# Fitting a nanobody to an HTH tetR-type domain-containing protein

The target is an HTH tetR-type domain-containing protein from Actinomycetes.

Target sequence: MVDRAVKNPYPVRMARPRSFDEKQVLNAVRDQFWDAGYAATSLEDLMRVSGLGKGSLYAAFGDKRQLFLRALRSYTDDSHGHLREALAEAPRALDALRMLLEAPIDDSTGADARRGCLMANSTCELGNADPEVLDHAHRTYETSTALIGDCVARAQREGDLPAGADPIALARALLAAQQGLVFMSRTGLDAATLTATARSLAAQLLPDHSGD

Starting nanobody, numbered sequentially along the chain: EVQLVESGGGVVQPGRSLRLSCAASGFTLSYYEMHWVRQAPGKGLEWIGNIKMGGSTEYNPSLKSLVTISRDDSTNTLYLQMNSLRAEDTAIYYCARKKLYLFKGPSPDGDPYSWGKGTLVTVSS

This is the structural model for those sequences.
């Protein structure tokens, strides 16, 4: 399956879709909620970005709240899949931990630079008002912590981090730092500044090399 | 700002070797899957090969014996070594970085790669 992606690695041009599936609709709706927030998104907005009428949206996904929760779950599932893959690909776990801090500063041009993390944004907007959003946020961060903690434990076994350190405590520190960088990226800081900040955080949290 | 700047192109005689460079700035090169791609005049894009975070490489089977991809992490530079150049190797050569989606969604424009501007290699006598 890697061969298909590798055998056709040229840039994907925006092609007109011949048909949409449920995942494509969820992505479009997610992007609307990500850009405008929950409260500011109208049903008309959702109809416009999905290409579906009110009846079709309601029948497939339920009301606005249910549609949002499904889009949010789809977002966090995708994010955890990408995180799992990225952490596993590194031949040295310490490099994956450094990448966790440095790579998300990836300055995709255009709107992506200002979006931040949809889970964090949703927690800020809805966490006090919607217990299901808050519960999902908690579960999301516990899953991220577990994935990063496994990577820390691997770095310890590889000899790149001290064996006595608590992997879960460090994983939470790395996650907090990473989420802070993503939040700061919403303020329009340039990629060079965010990268320098990420490298400083990595040096403080992951002191494997004498002062890179 | 993410930048990829290819260099080392020019006019070269058939049978000679040439090494292209791709200088990366704004990101740590070794964290990303990097690709070399070329476009001959009047043709579509042709994939040359990649190098992954761990240093493993894959190549277009038709070019495998003729090319080598490497990188220098200390200078944040990607390389393409090409040997036994032929007239059909005349093309614009691009380096491309595969985007990494950890906590961000996919790009709205749908392009999974960041591209350099390219460097022209002309193989002629």

All structures here are modeled, so every effect on binding is a prediction, not a measurement.

## 1. Met53 and Pro112

What happens when the binder takes Met53 to Ile and Pro112 to Met? The variant ranks worse. In CDR2, Met53 lies against target Ala90, Asp95 and Met99, while the shorter, branched isoleucine touches Glu89 and Ala90. In CDR3, the new Met112 meets target Asp3. Lost reach at 53 may matter, but either substitution could be responsible.

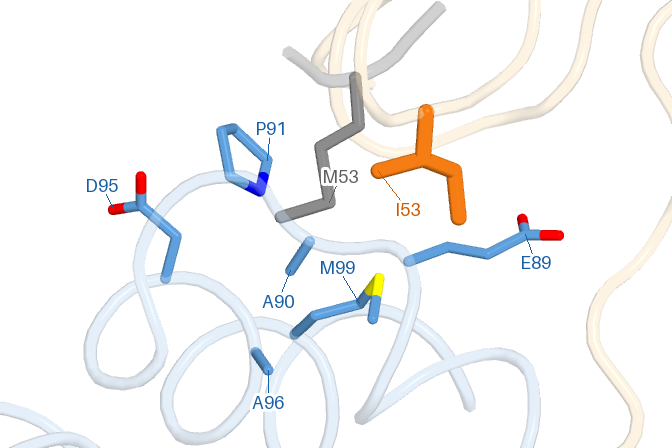
Met53 to Ile, with the old side chain gray, the new one orange and target residues, including Ala90, Asp95 and Met99, blue. Here and below, any dashes link polar atoms that lie close in one sampled model; the text goes by what most predictions agree on, which may be fewer bonds.

## 2. Gly54

How does Gly54 to Trp fare in CDR2? Predicted binding is reduced. Glycine only grazes target Pro91, whereas tryptophan covers a patch including Pro91, Ala96 and Met99 and hydrogen-bonds to the Ala86 backbone. However, binder Met53 leaves target Ala90, and binder Leu100 leaves target Met99, suggesting that the large ring displaces existing packing.

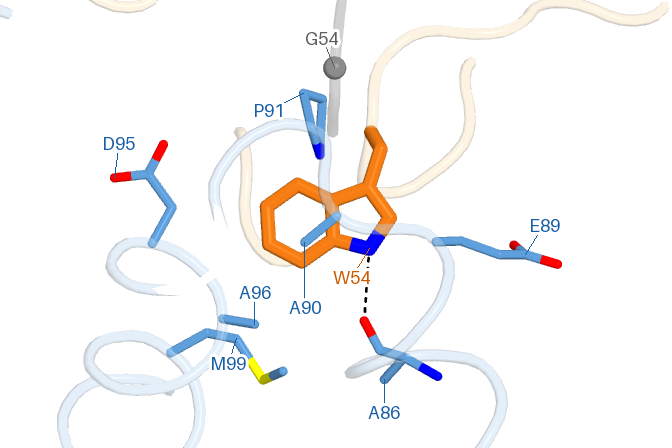
Gly54 to Trp beside target Ala86, Pro91, Ala96 and Met99.

## 3. Gly54 and Ser107

What about Gly54 to Tyr with Ser107 to Gly? This pair ranks worse. Tyrosine rests on target Ala90 and Pro91, and the Gly107 backbone in CDR3 hydrogen-bonds to target Asp112, which serine only brushed. These gains do not explain the result, though both aromatic trials hint that position 54 prefers glycine.

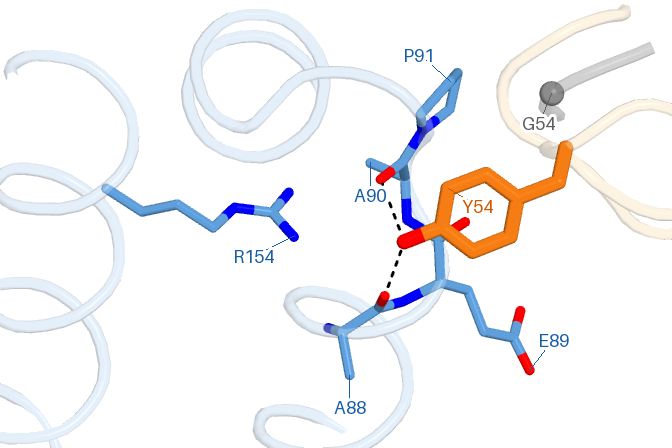
Gly54 to Tyr near target Glu89, Ala90 and Pro91.

## 4. Tyr31 and Gly110

Does the binder benefit from Tyr31 to Leu and Gly110 to Glu? No, predicted binding is reduced. In CDR1, the broad Tyr31 ring lies against target Arg98, Met99 and Glu102, a helical surface that leucine only skims. Glu110 brings a negative charge near target Asp112, where glycine had no lasting contact. Both lost packing and repulsion are plausible costs.

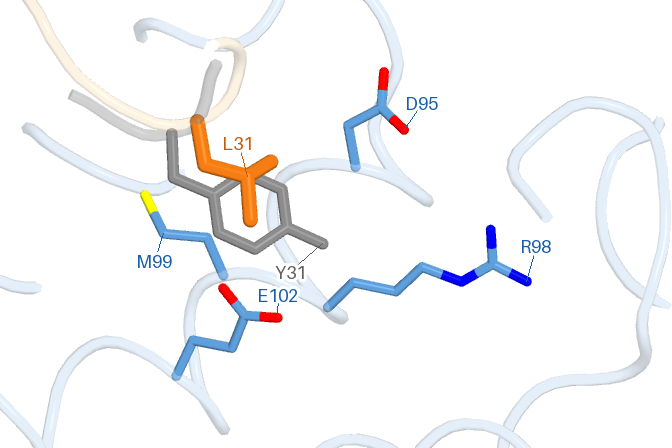
Tyr31 to Leu facing target Arg98, Met99 and Glu102.

## 5. Pro106 and Tyr113

What follows from Pro106 to Tyr and Tyr113 to Val in CDR3? The design ranks worse. Proline sits loosely by target Arg30, Asp112 and Arg115, while tyrosine instead presses against His82 and hydrogen-bonds to it. Position 113 has no steady partner either way. The binder shifts and its Tyr101 loses a backbone bond to target His82, so the new bond may merely replace an old one.

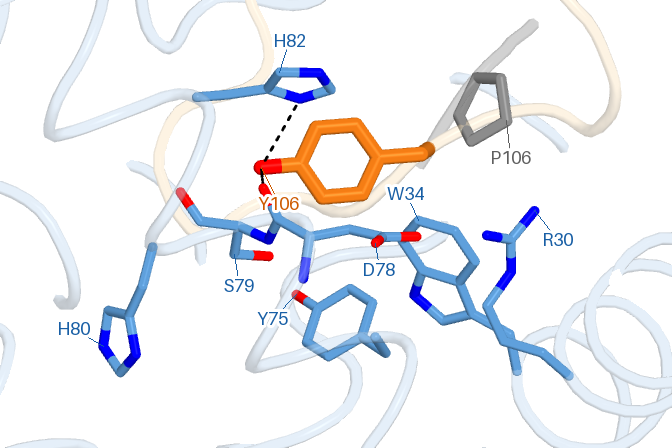
Pro106 to Tyr with target Arg30, Trp34 and His82.

## 6. Phe27 and Tyr31

How does CDR1 respond to Phe27 to Asn and Tyr31 to Glu? The variant ranks far worse, and the binder can no longer be placed reliably. Phe27 had no steady contact, but Tyr31 covered target Arg98, Met99 and Glu102. Replacing that ring with an acid near target Glu102 may be unfavorable, though no dependable structure confirms it.

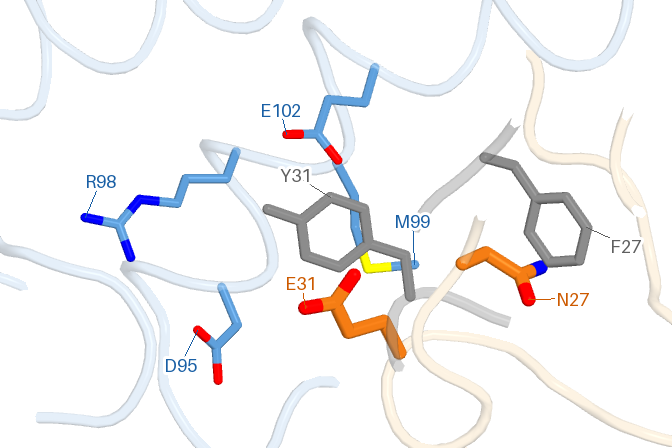
Tyr31 to Glu and Phe27 to Asn, with target Asp95, Arg98, Met99 and Glu102.

## 7. Leu100 and Tyr113

Does the binder benefit from Leu100 to Arg and Tyr113 to Leu? Yes, predicted binding is improved, and both enter the working design. Arginine keeps leucine's contact with target Met99, adding a salt bridge to Glu89 and a backbone hydrogen bond to Asp106. Its long, positively tipped chain seems suited to a nonpolar patch bordered by acids. Position 113 still lacks a steady contact, but the binder shifts, so arginine cannot take sole credit.

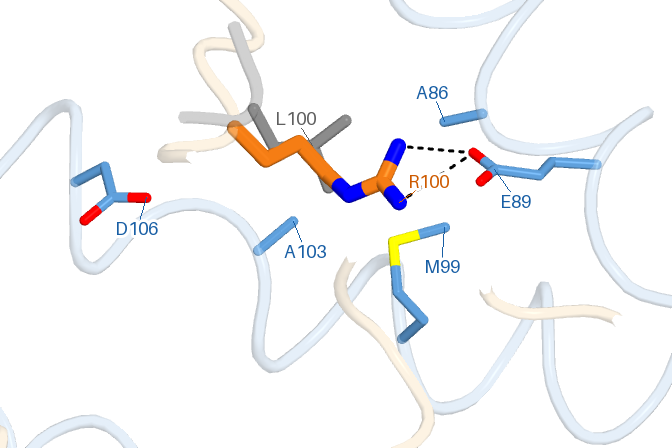
Leu100 to Arg among target Glu89, Met99 and Asp106.

## 8. Tyr101 and Leu113

What do Tyr101 to Asp and Leu113 to Asp do? They reduce predicted binding sharply. In the working design, Tyr101 leans on target Asp106 and Asp107, whereas aspartate contacts His82 instead. Binder Asp113 comes near target Asp107, a likely repulsion. The binder also moves, breaking CDR1 hydrogen bonds to target Glu102, Thr195 and Arg199.

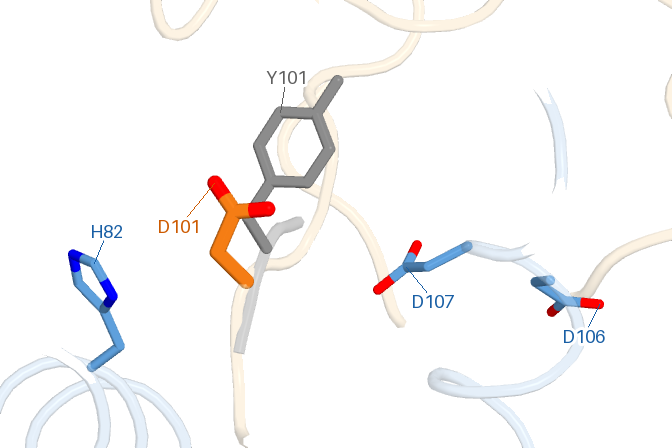
Tyr101 to Asp with target His82, Asp106 and Asp107.

## 9. Tyr32 and Ser114

Where do Tyr32 to His and Ser114 to Gln leave the design? Predicted binding is essentially unchanged, and neither is kept. Tyr32 now only brushes the target around Ala103 and Asp106, and histidine likewise grazes Asp106. Neither residue at 114 engages the target steadily. Although the pose shifts, these positions apparently have little to lose here.

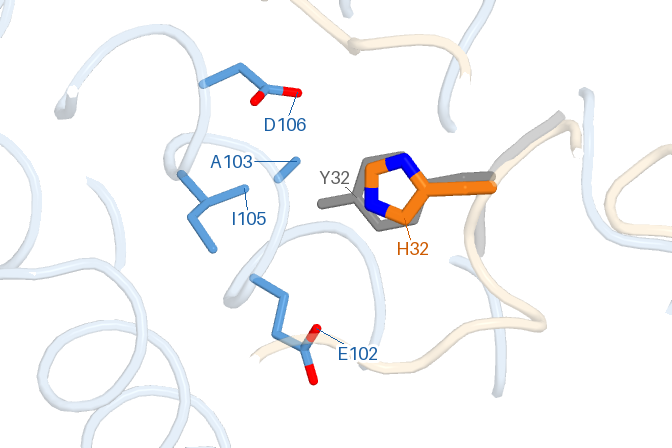
Tyr32 to His near target Glu102, Ala103 and Asp106.

## 10. Tyr101 and Lys104

What comes of Tyr101 to Phe and Lys104 to Gly? The variant ranks better and becomes the working design. Without its hydroxyl, the ring at 101 moves from target Asp106 and Asp107 to His82. Glycine gives up lysine's contacts, including packing on target Trp34 and a salt bridge to Asp112, and forms a backbone hydrogen bond to Tyr75. Its flexibility may help CDR3 settle as the binder shifts, though the two effects cannot be separated.

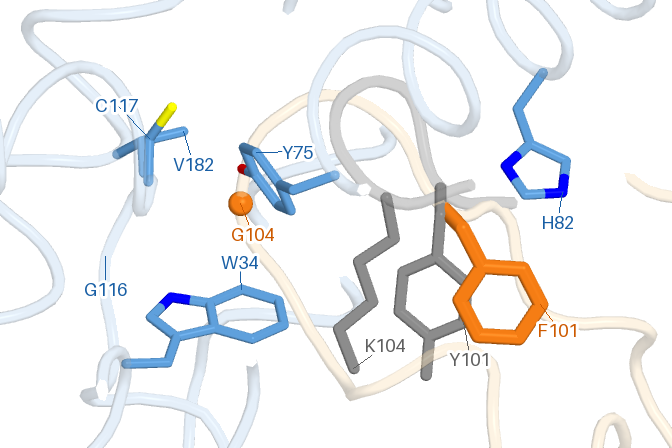
Lys104 to Gly and Tyr101 to Phe, with the old binder overlaid on the new pose, near target Trp34, Tyr75 and His82.

## 11. Phe27 and Gly105

Do Phe27 to Arg and Gly105 to His help? No, the variant ranks worse. Arginine keeps phenylalanine's contact with target Asp106 and adds a salt bridge, while histidine rests on target Trp34 and Arg115, which glycine hardly reached. Elsewhere, binder Val2 leaves target Asp106, and binder Asp109 loses its hydrogen bond to target Asn27. Those losses may outweigh the local gains.

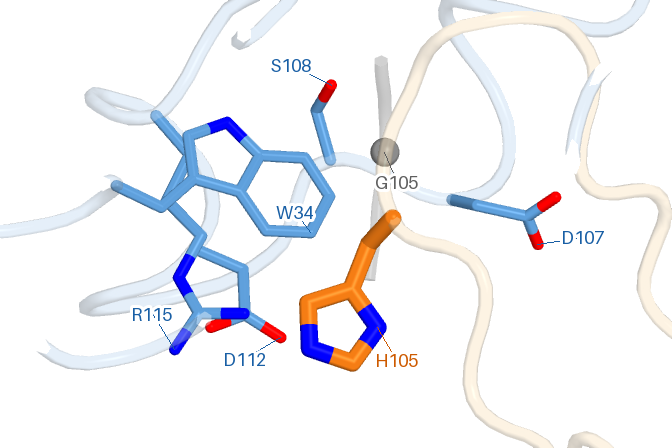
Gly105 to His beside target Trp34, Ser108 and Arg115.

## 12. Met53 and Gly104

How do Met53 to Phe and Gly104 to Phe perform? Predicted binding is greatly reduced. Phe53 trades target Asp95 for Ala96 and Met99. Phe104 retains the backbone bond to target Tyr75 and adds packing against Pro104 and Val182. Yet the binder shifts, losing CDR1 contacts with target Arg98 and Glu102, so accommodating the rings may disturb the wider fit.

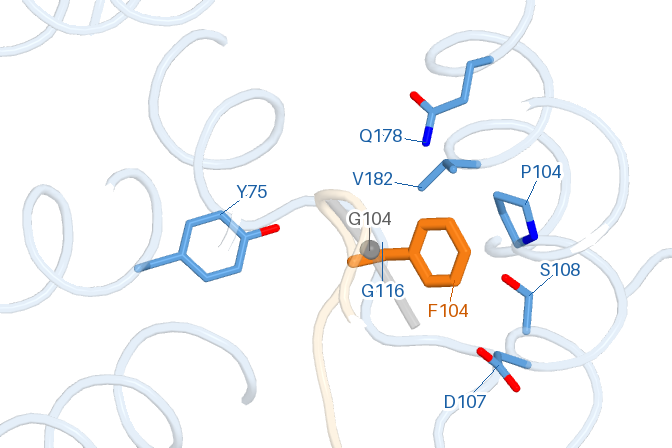
Gly104 to Phe among target Tyr75, Pro104 and Val182.

## 13. Asp111

What does Asp111 to Glu do in CDR3? Predicted binding is improved, and the working design keeps it. Neither acid touches the target steadily, but new hydrogen bonds join the binder's Gly105 backbone to target Ser108, and binder Ser107 to target Arg115. The longer side chain may act indirectly by adjusting the loop's shape.

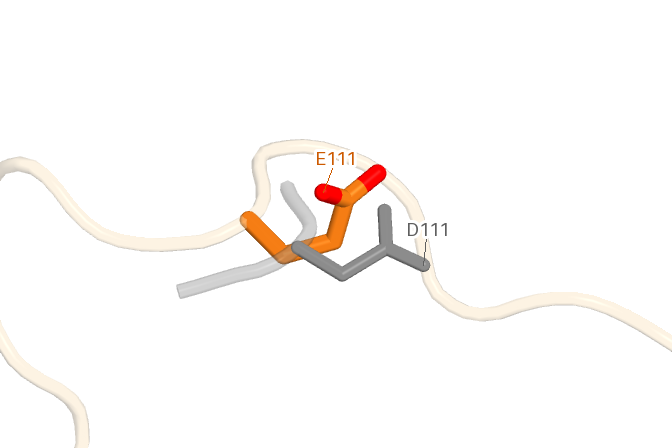
Asp111 to Glu, with no target residue close enough to draw.

## 14. Leu102 and Gly105

What is the effect of Leu102 to Asn and Gly105 to Gln? The design ranks far worse. Leucine nestles against target His82, Leu83, Ala86 and Leu100, with a backbone bond to Gln178. Polar asparagine leaves this largely nonpolar site for target Pro104, Ser108 and Val182. Gln105 meets target Trp34 but lacks glycine's backbone bonds to Ser108 and Arg115. The shifted loop seems to have lost two anchors.

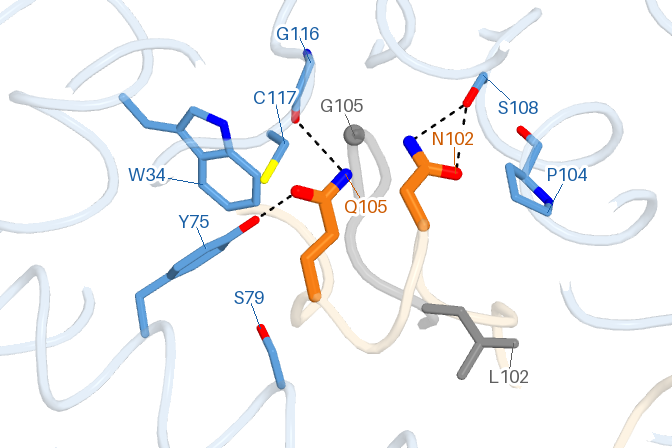
Leu102 to Asn and Gly105 to Gln, with target Trp34, Pro104 and Ser108.

## 15. Gly104 and Gly105

How does the loop take Gly104 to Asp and Gly105 to Thr? Predicted binding is much reduced. Aspartate, like glycine, makes only glancing contacts around target Tyr75 and Cys117. Threonine exchanges the backbone bonds to target Ser108 and Arg115 for contact with Trp34, and the binder shifts. This turn may need conformations that glycine adopts most easily.

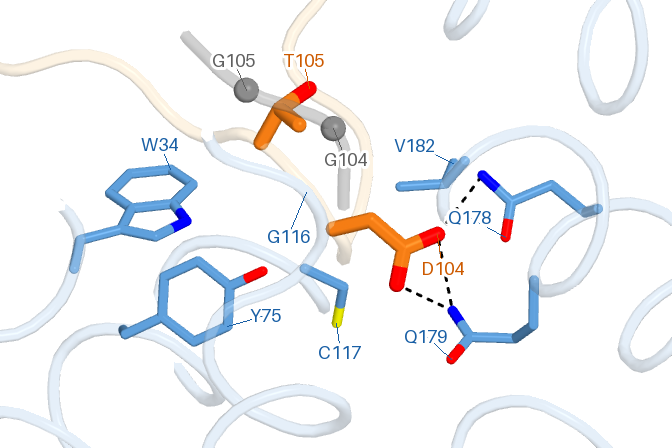
Gly104 to Asp and Gly105 to Thr near target Trp34, Tyr75 and Cys117.

## 16. Arg97 and Phe103

What results from Arg97 to Lys and Phe103 to Thr? This variant ranks far worse. Arg97 hydrogen-bonds to the target's Asp106 backbone and pairs with Asp107, whereas lysine only forms a salt bridge with Asp106. Phe103 fills a site lined by target Tyr75, Thr76, Ser79, His80, Cys117 and Thr140. Threonine makes a backbone bond to target Tyr75 and touches Val182, but is probably too small to replace the ring.

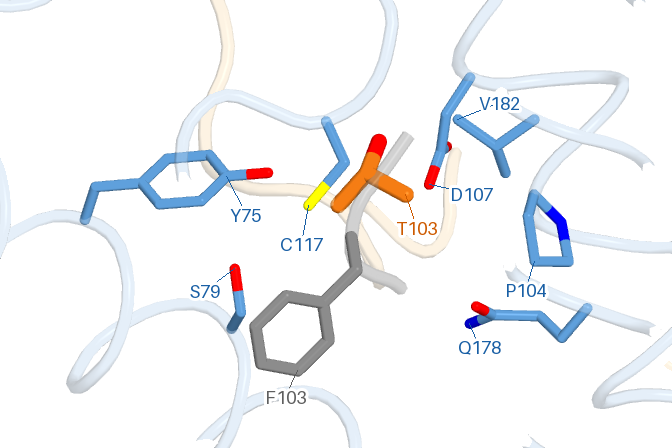
Phe103 to Thr with target Tyr75, Ser79, Cys117 and Val182.

## 17. Phe27 and Met53

Do Phe27 to Ile and Met53 to Phe help? No, predicted binding is reduced. Isoleucine preserves the contact with target Asp106, and Phe53 extends methionine's footprint from target Ala90 and Asp95 to Glu89, Ala96 and Met99. However, binder Thr28 loses its hydrogen bond to target Glu102, and binder Tyr31 leaves target Arg98. Both Phe53 variants share these losses, suggesting that the ring unsettles CDR1.

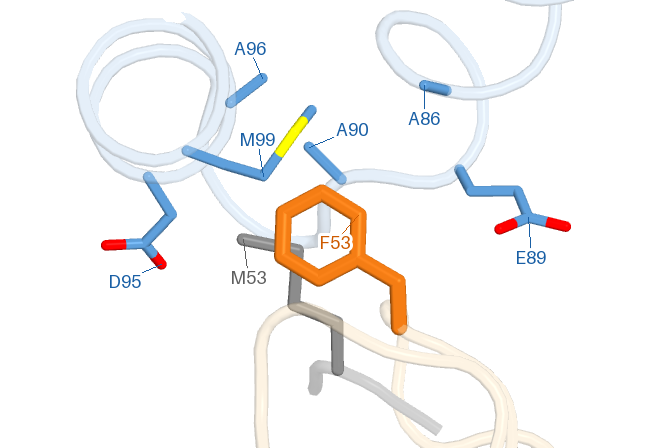
Met53 to Phe beside target Ala90, Asp95, Ala96 and Met99.

## What the predictions favor

The best design carries Leu100 to Arg, Tyr101 to Phe, Lys104 to Gly, Asp111 to Glu and Tyr113 to Leu. It ranks far better than the start, with a confidently modeled interface.

Final sequence: EVQLVESGGGVVQPGRSLRLSCAASGFTLSYYEMHWVRQAPGKGLEWIGNIKMGGSTEYNPSLKSLVTISRDDSTNTLYLQMNSLRAEDTAIYYCARKKRFLFGGPSPDGEPLSWGKGTLVTVSS

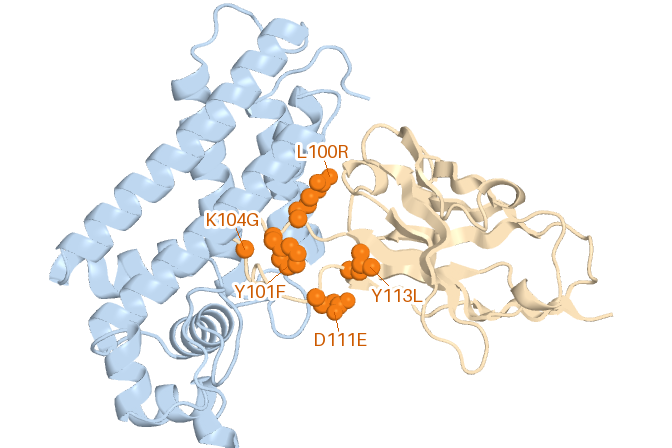
The whole final complex, with the target pale blue, the binder pale orange and side chains that differ from the start as orange spheres.

The predictions favor a CDR3 that combines positive charge with nonpolar packing. Binder Arg97, Lys98 and Arg100 pair with target Asp107, Glu85 and Glu89, respectively. Binder Phe101, Leu102 and Phe103 supply large hydrophobic side chains along the target helix from Tyr75 to Ala86. Glycine is preferred at binder positions 104 and 105, and glutamate over aspartate at 111. In the other loops, aromatic Tyr31 and flexible Met53 cover the target around Met99 and Asp95.

The predictions discourage aromatic bulk at binder positions 53 and 54, acids at 31, 101, 110 and 113, and small polar replacements at 102 and 103, although most of this evidence comes from paired substitutions. Extra local contacts often accompany a worse ranking when existing contacts elsewhere are lost.